Substitutions in a nanobody against a bacterial NucS domain protein

The target is a bacterial endonuclease NucS C-terminal domain-containing protein: MVAQLHVGGSKQGTTEPASNELPEQVATQTIGLERDMQTAIRLNIEQLEPGLRITDGGKERSVETGFIDICATDADGKTVVIELKTGVAGQRAVAQVLSYIGSVMDEEDVGDVRGMLVASDFDRKARAAAKVVPALTLIRYQFSFQFTQE

The starting design is a nanobody of 124 residues: DVQLVESGGGLVQPGGSLRLSCAYSGSGSRVSFVDWYRQAPGKERELVAGIIFRRGRKADSTNYADSVKGRFTISRDSAKNTVYLQMNSLKPEDTAVYYCNALYVSGGRLGKYWGQGTQVTVSS

Predicted starting complex, target first:
Amino acid sequence: MVAQLHVGGSKQGTTEPASNELPEQVATQTIGLERDMQTAIRLNIEQLEPGLRITDGGKERSVETGFIDICATDADGKTVVIELKTGVAGQRAVAQVLSYIGSVMDEEDVGDVRGMLVASDFDRKARAAAKVVPALTLIRYQFSFQFTQE
Amino acid sequence: DVQLVESGGGLVQPGGSLRLSCAYSGSGSRVSFVDWYRQAPGKERELVAGIIFRRGRKADSTNYADSVKGRFTISRDSAKNTVYLQMNSLKPEDTAVYYCNALYVSGGRLGKYWGQGTQVTVSS
């Protein structure tokens, strides 16, 4: 079985697929899915933005306020912190990314760190909070399975 | 106009060393990163090493293929607009044409460009 990752833009324009997760399976499958999705994003980083290059050596980056899922550099040489959520992201996720941006600004002694929050969807509070943070981009992911009979 | 020119290839014995250069130029353009690739006869082109130019006083970010870690070092001299690949402890399997590949940025547009390649031959 082969799965492909498709990363949508921040613009809404199409009907969302229905979720089919079950409560009893969520914890184990969620952990596995997050790792698989982070791996897929790392292999396909330019789907988030052309010219991105990962700079964390393949592992989360530790900062004073936590662990950044993916750390990259954009085409302009700015550090981009990337946080991945497998479900719907709320304002807590926005706050988490903001704390990472601030920590990286301190560590690198720069004022122009960017953030990306990647999730299946965003609730109303996350969207409202992100409006006032120009350095933060909200990105919805989608994936689909392709099945090929041998 | 954007140009990438590799140099420094040649014939060397196993265990020897070479330093490749990738000179980059282009008025009005900036380089974001440079990768070195290699291609042996009958093989697909493979990434060898990359260097990402970061802003400010931050050290550039480098990465290497597992097959060359500890033997090859990528670096740059921004004053000379040149990226180097120092290749030590060379082996016959390092024999290939080496290409540099760079991402250029000009006025918000991105472009990836290749050099013409330089031959490295490792044989006794």
């Amino acid at each position: 079985m082969v799965a492909q990752l498709h990363v949508g833009g921040s613009k809404q324009g199409t009907t969302e697929p229905a979720s089919n997760e079950l409560p009893e399976q969520v914890a184990t499958q969620t952990i596995g899915l997050e790792r698989d999705m982070q791996t897929a994003i790392r292999l396909n980083i330019e789907q988030l933005e052309p010219g991105l290059r990962i700079t964390d050596g393949g592992k989360e980056r530790s900062v004073e306020t936590g662990f950044i899922d993916i750390c990259a550099t954009d085409a302009d040489g700015k550090t981009v912190v990337i946080e991945l959520k497998t479900g719907v992201a709320g304002q807590r996720a926005v706050a988490q990314v903001l704390s990472y941006i601030g920590s990286v600004m301190d560590e690198e002694d720069v004022g122009d760190v960017r953030g990306m929050l990647v999730a299946s969807d965003f609730d109303r509070k996350a969207r409202a909070a992100a409006k006032v943070v120009p350095a933060l981009t909200l990105i919805r992911y989608q994936f689909s399975f392709q099945f090929t009979q041998e | 106009d954007v140009q990438l020119v590799e140099s420094g290839g040649g014939l060397v014995q196993p265990g020897g060393s070479l330093r490749l250069s990738c000179a980059y130029s282009g008025s009005g353009s900036r380089v974001s990163f440079v990768d070195w690739y290699r291609q042996a006869p009958g093989k697909e082109r493979e990434l060898v090493a990359g260097i990402i130019f970061r802003r400010g006083r931050k050290a550039d970010s480098t990465n290497y293929a597992d097959s060359v870690k500890g033997r090859f070092t990528i670096s740059r001299d921004s004053a000379k607009n040149t990226v180097y690949l120092q290749m030590n402890s060379l082996k016959p399997e390092d024999t290939a044409v080496y290409y540099c590949n760079a991402l250029y940025v000009s006025g918000g547009r991105l472009g990836k460009y290749w050099g013409q390649g330089t031959q490295v031959t490792v044989s006794s």

Numbering runs sequentially along each chain, with no antibody scheme. Every structure and outcome here is computed rather than measured.

In CDR1, the binder's R30 forms a salt bridge with target D76, and both R30 and S32 hydrogen-bond to the backbone of target A75. The binder's F33, D35 and I52 gather around target R53. In CDR2, R55 lies along target D76, G77 and K78 and pairs with target D112, while K58 reaches target T79 and E108. In CDR3, L110 rests on target P50 and A75, and K112 pairs with target E46. All substitutions are in the binder, and this design is the current lead.

The first mutant changes L to Y at position 110. According to the structural model, this greatly decreases binding. Leucine provides a nonpolar contact with the target's loop residues P50 and A75. Tyrosine is larger and more polar, but the mutant cannot be placed reliably, so its contacts are unknown.

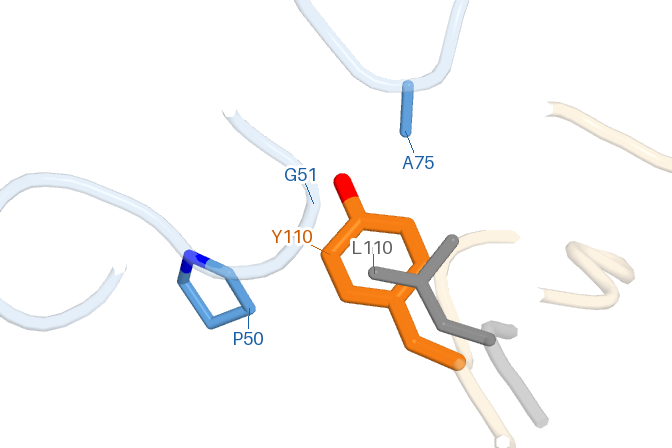
L to Y at position 110 near target P50, G51 and A75, with the old side chain gray, the new one orange and target residues blue. Dashes in these pictures mark polar contacts in a single prediction; the discussion ignores those that don't recur across predictions.

Next is K to N at position 112, which our model estimates sharply diminishes binding. No dependable arrangement emerges. Asparagine is short and neutral, so losing the salt bridge to E46, on a target helix, is a likely cause.

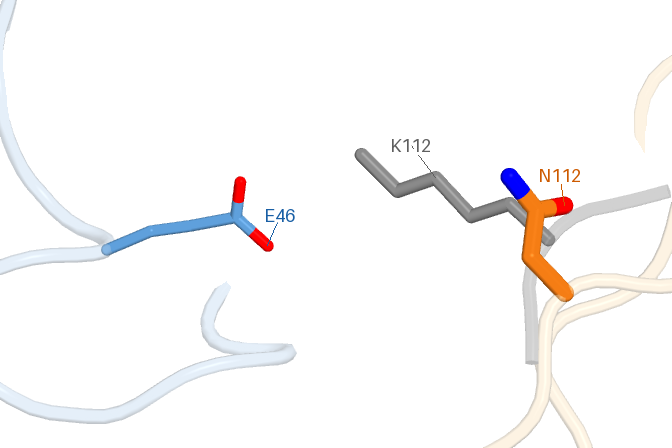
K to N at position 112, beside target E46.

One mutant combines D to Y at position 35, I to L at 52, R to L at 55 and K to S at 58. On this prediction, binding would be much weaker. The charges that pair with target R53, D112 and E108 disappear together, which may explain the uncertain placement, though no single substitution can be blamed.

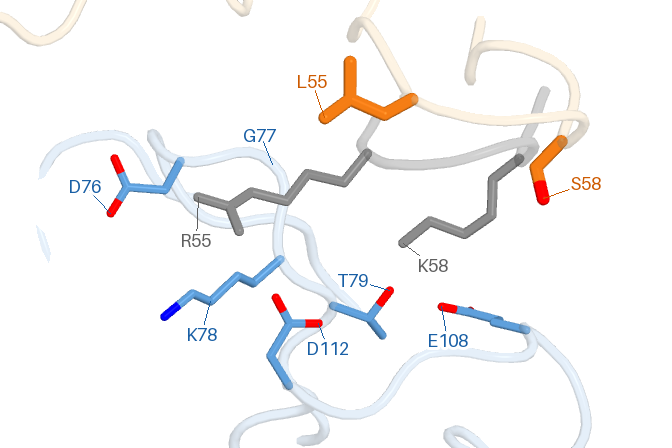
R to L at position 55 and K to S at 58, overlaid on the earlier pose near target D76 to T79, E108 and D112.

Changing L to F at position 103 decreases binding in the model. This CDR3 leucine only grazes target G51 and A75. A rigid ring may fit poorly there, but the mutant gives no trustworthy geometry to confirm it.

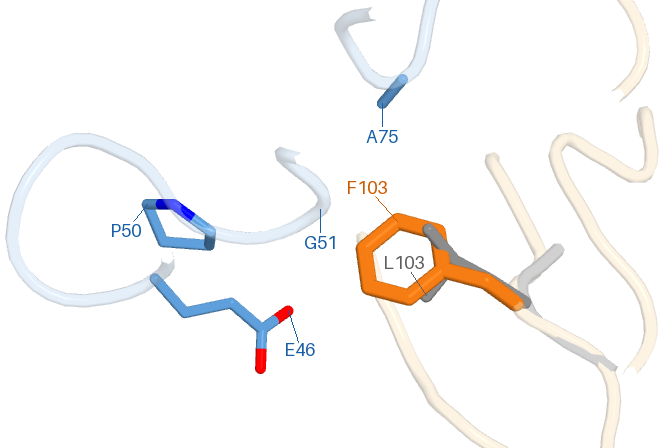
L to F at position 103, with target E46, P50, G51 and A75.

For R to K at position 30, the estimate is greatly diminished binding. Lysine keeps the charge, yet the binder has no clear placement. Arginine's broad guanidinium group may be better able to engage target D76 and the A75 backbone at once.

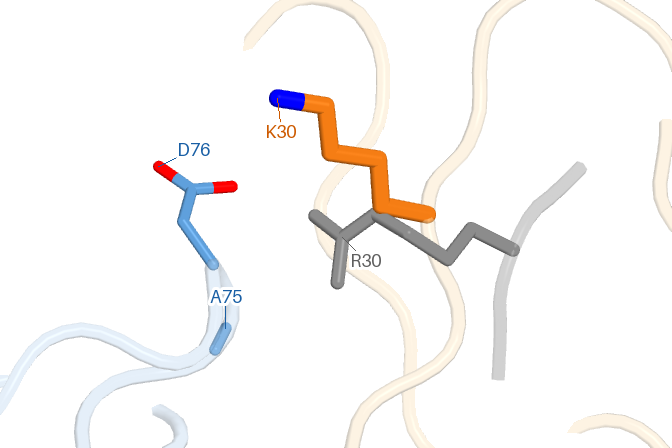
R to K at position 30, beside target A75 and D76.

R to L at position 30 would also make binding far weaker, as predicted. The complex is again uncertain. A leucine side chain can supply neither the salt bridge to target D76 nor the hydrogen bond to A75, which probably accounts for the loss.

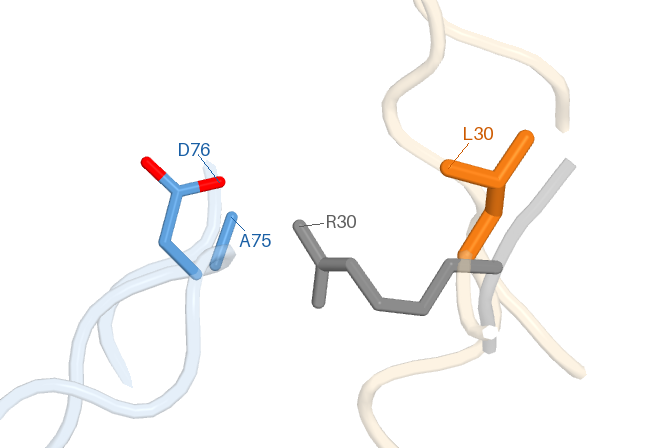
R to L at position 30, overlaid on the earlier pose beside target A75 and D76.

According to the model, F to I at position 33 strongly decreases binding. Phenylalanine lies against target R53, whereas the isoleucine mutant finds no convincing fit. Aromatic faces associate well with arginine's flat, charged end, so hydrophobicity alone may not suffice.

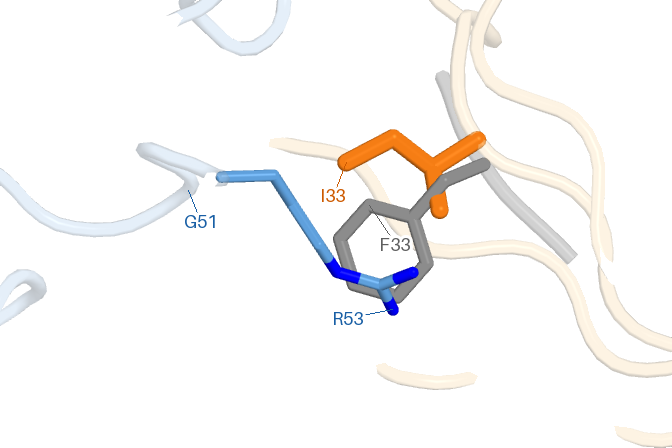
F to I at position 33, near target G51 and R53.

Our model estimates that F to W at position 33 boosts binding. The partner is still target R53, and the larger, electron-rich indole plausibly offers it a better surface. This mutant becomes the current lead.

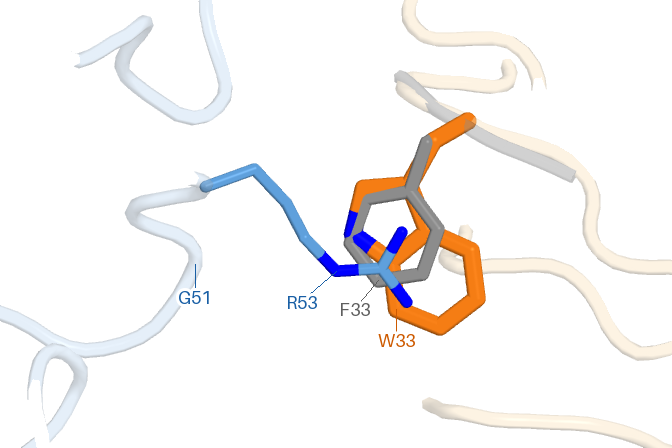
F to W at position 33, near target G51 and R53.

With I to F at position 52, predicted binding would be much weaker. Isoleucine fits against target R53 and T73. The ring may crowd that space, although the mutant's position is too uncertain to tell.

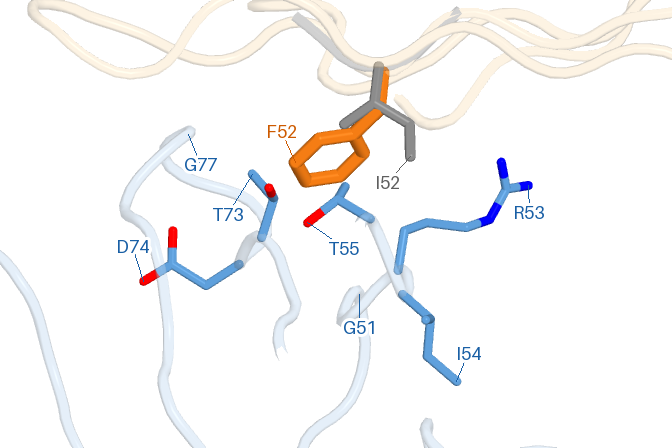
I to F at position 52, overlaid on the earlier pose among target residues including R53, T55 and T73.

The next mutant carries W to F at position 33, Y to F at 104, S to R at 106 and L to F at 110. Together they decrease modelled binding. F33 still meets target R53, F110 still meets target P50, and positions 104 and 106 make no consistent contact before or after. Giving up tryptophan probably contributes, given the earlier single substitution, but the contacts show no clear cause.

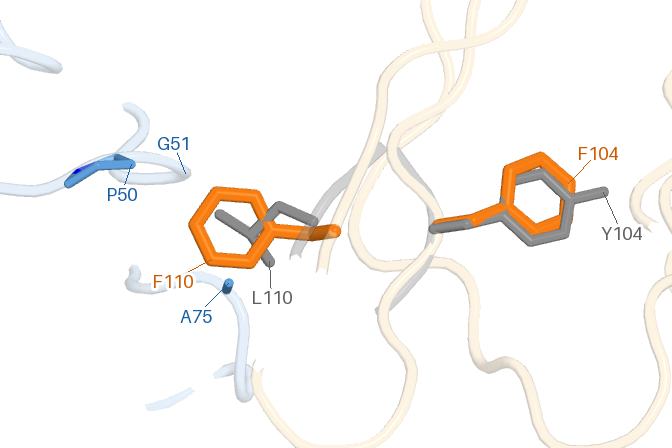
L to F at position 110 and Y to F at 104, with target P50, G51 and A75.

Another combines W to Y at position 33, D to G at 35, K to N at 58 and L to F at 103. Estimated binding falls steeply, and no reliable complex forms in the model. The salt bridges these positions make to target R53 and E108 become impossible, and F103 is already unfavorable alone, so several causes may add up.

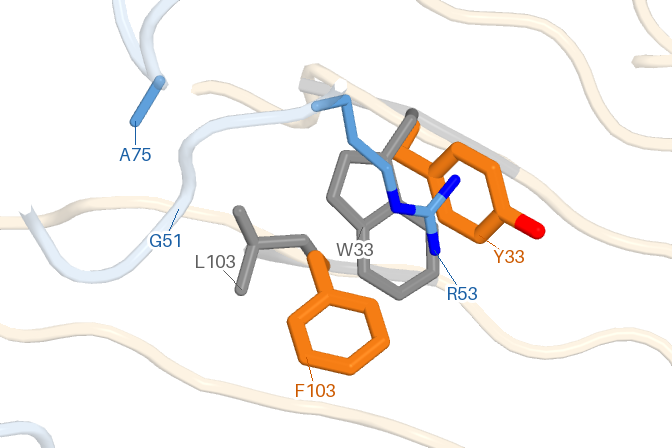
L to F at position 103 and W to Y at 33, overlaid on the earlier pose near target G51, R53 and A75.

On this prediction, R to Y at position 30 would make binding weaker. Tyrosine keeps the hydrogen bond to the target's A75 backbone, and it touches and hydrogen-bonds to D76, but the salt bridge is gone. Taken with the lysine and leucine mutants, this suggests that both charge and hydrogen-bond geometry matter.

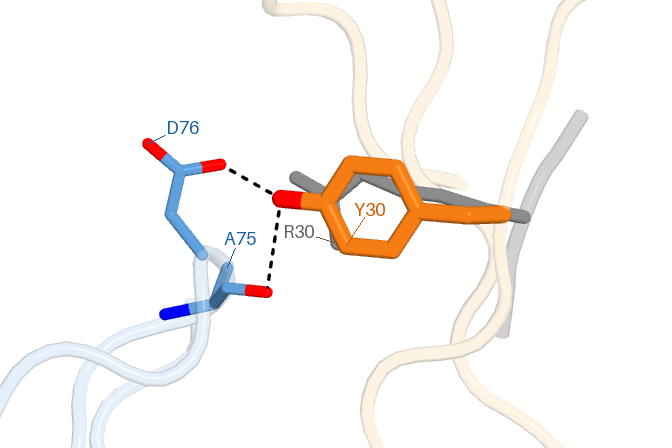
R to Y at position 30, beside target A75 and D76.

R to K at position 55 leaves binding essentially unaffected in the model. Lysine gives up contacts with target D76 and K78, but retains the salt bridge to target D112 and the backbone-to-backbone hydrogen bond with G77. Arginine's extra contacts seem dispensable. The current lead keeps R55.

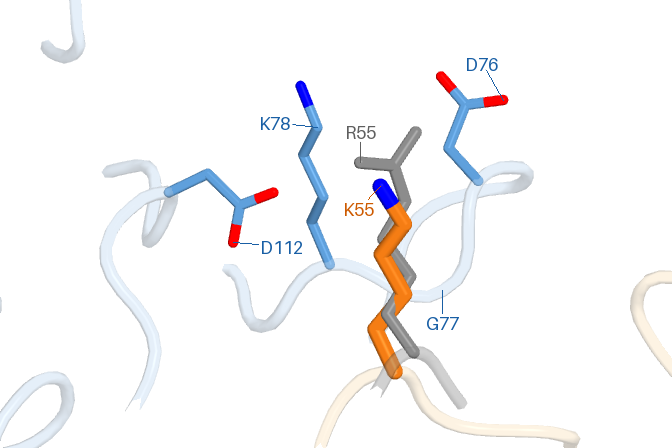
R to K at position 55, with target D76, G77, K78 and D112.

Our model estimates that K to R at position 58 greatly boosts binding. Arginine preserves the hydrogen bond to target T79 and the salt bridge to E108, adds a salt bridge to target D112, and lies against target K78 and V110. Its guanidinium seems well suited to spanning these acidic residues. Nearby, the binder's R54 now hydrogen-bonds to target T73 and T79, its R57 meets target D109, and its R55 stops leaning on target D76. This mutant, carrying W33 and R58, becomes the current lead.

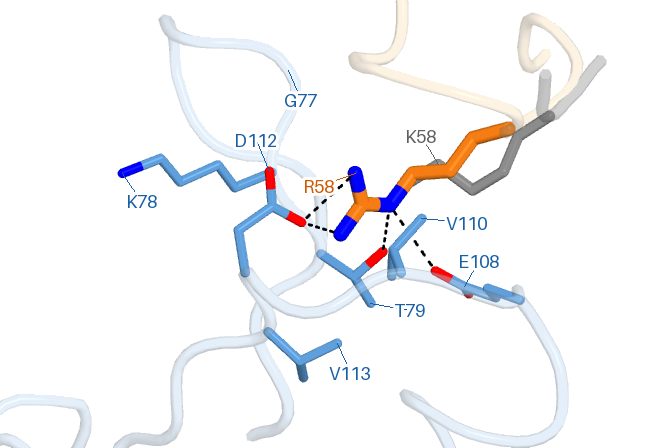
K to R at position 58, among target residues including K78, T79, E108, V110 and D112.

R to P at position 58 is predicted to make binding weaker. Proline has no charge or hydrogen-bond donor and makes no lasting target contact. The binder's R57 leaves target D109 for T79, E108 and V110, perhaps compensating in part.

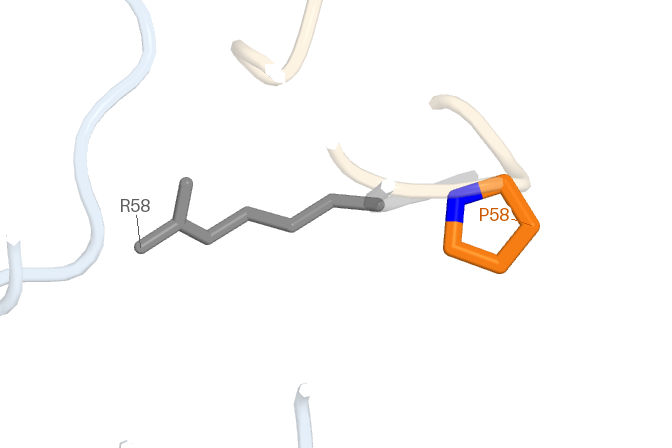
R to P at position 58, with the old binder overlaid on the new pose and no target residue near enough to draw.

A further mutant brings I to V at position 52, R to K at 55, L to G at 103 and L to Y at 110. According to the structural model, the set increases binding, and it becomes the current lead. V52 keeps target R53 and T73 and adds T55. K55 holds the backbone bond with target G77 but loses the one to D76, and sits near the like-charged target K78. G103 has no regular contact, and S32 loses its hydrogen bond to target A75. Y110 hydrogen-bonds to target E46 and covers P50 and G51. Since Y110 alone fares badly in the starting design, removing the side chain at 103 may give it room, but no mutant isolates that effect.

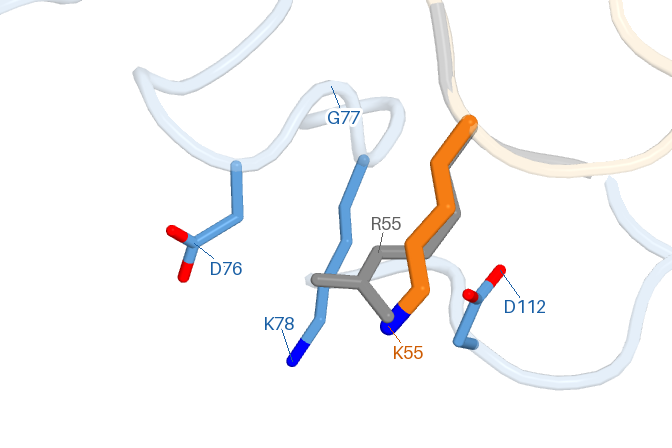
R to K at position 55 in the combined mutant, with target D76, G77, K78 and D112.

This is the best design overall, with W33, V52, K55, R58, G103 and Y110. Its interface is modelled with confidence, and its predicted binding is far stronger than at the start.

Final sequence: DVQLVESGGGLVQPGGSLRLSCAYSGSGSRVSWVDWYRQAPGKERELVAGIVFRKGRRADSTNYADSVKGRFTISRDSAKNTVYLQMNSLKPEDTAVYYCNAGYVSGGRYGKYWGQGTQVTVSS

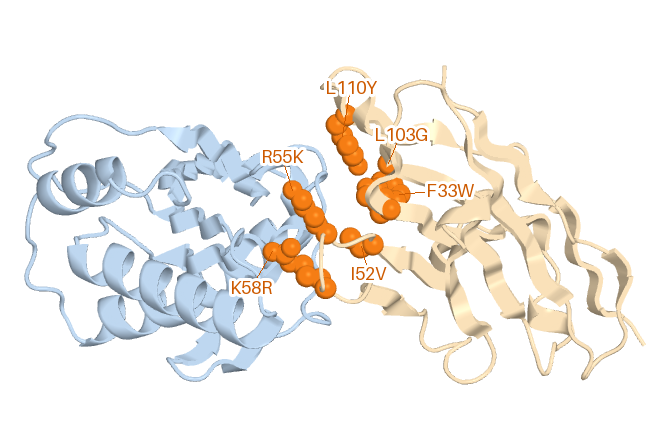
The whole final complex, with the target pale blue, the binder pale orange and side chains that differ from the start as orange spheres.

The predictions favor a binder that meets this target's acidic residues with positive side chains: arginine at 30 for target D76, arginine at 58 for target E108 and D112, and lysine at 112 for target E46. Arginine outperforms lysine at 30 and 58, while either serves at 55, where the backbone bonds to target G77. Around target R53, they favor tryptophan at 33 and a compact branched residue at 52, alongside the salt bridge from binder D35, which is never tested alone. Tyrosine at 110 is supported only in the company of V52, K55 and G103. They disfavor neutral replacements at 30, 58 and 112, loss of the aromatic ring at 33, and phenylalanine at 52 or 103.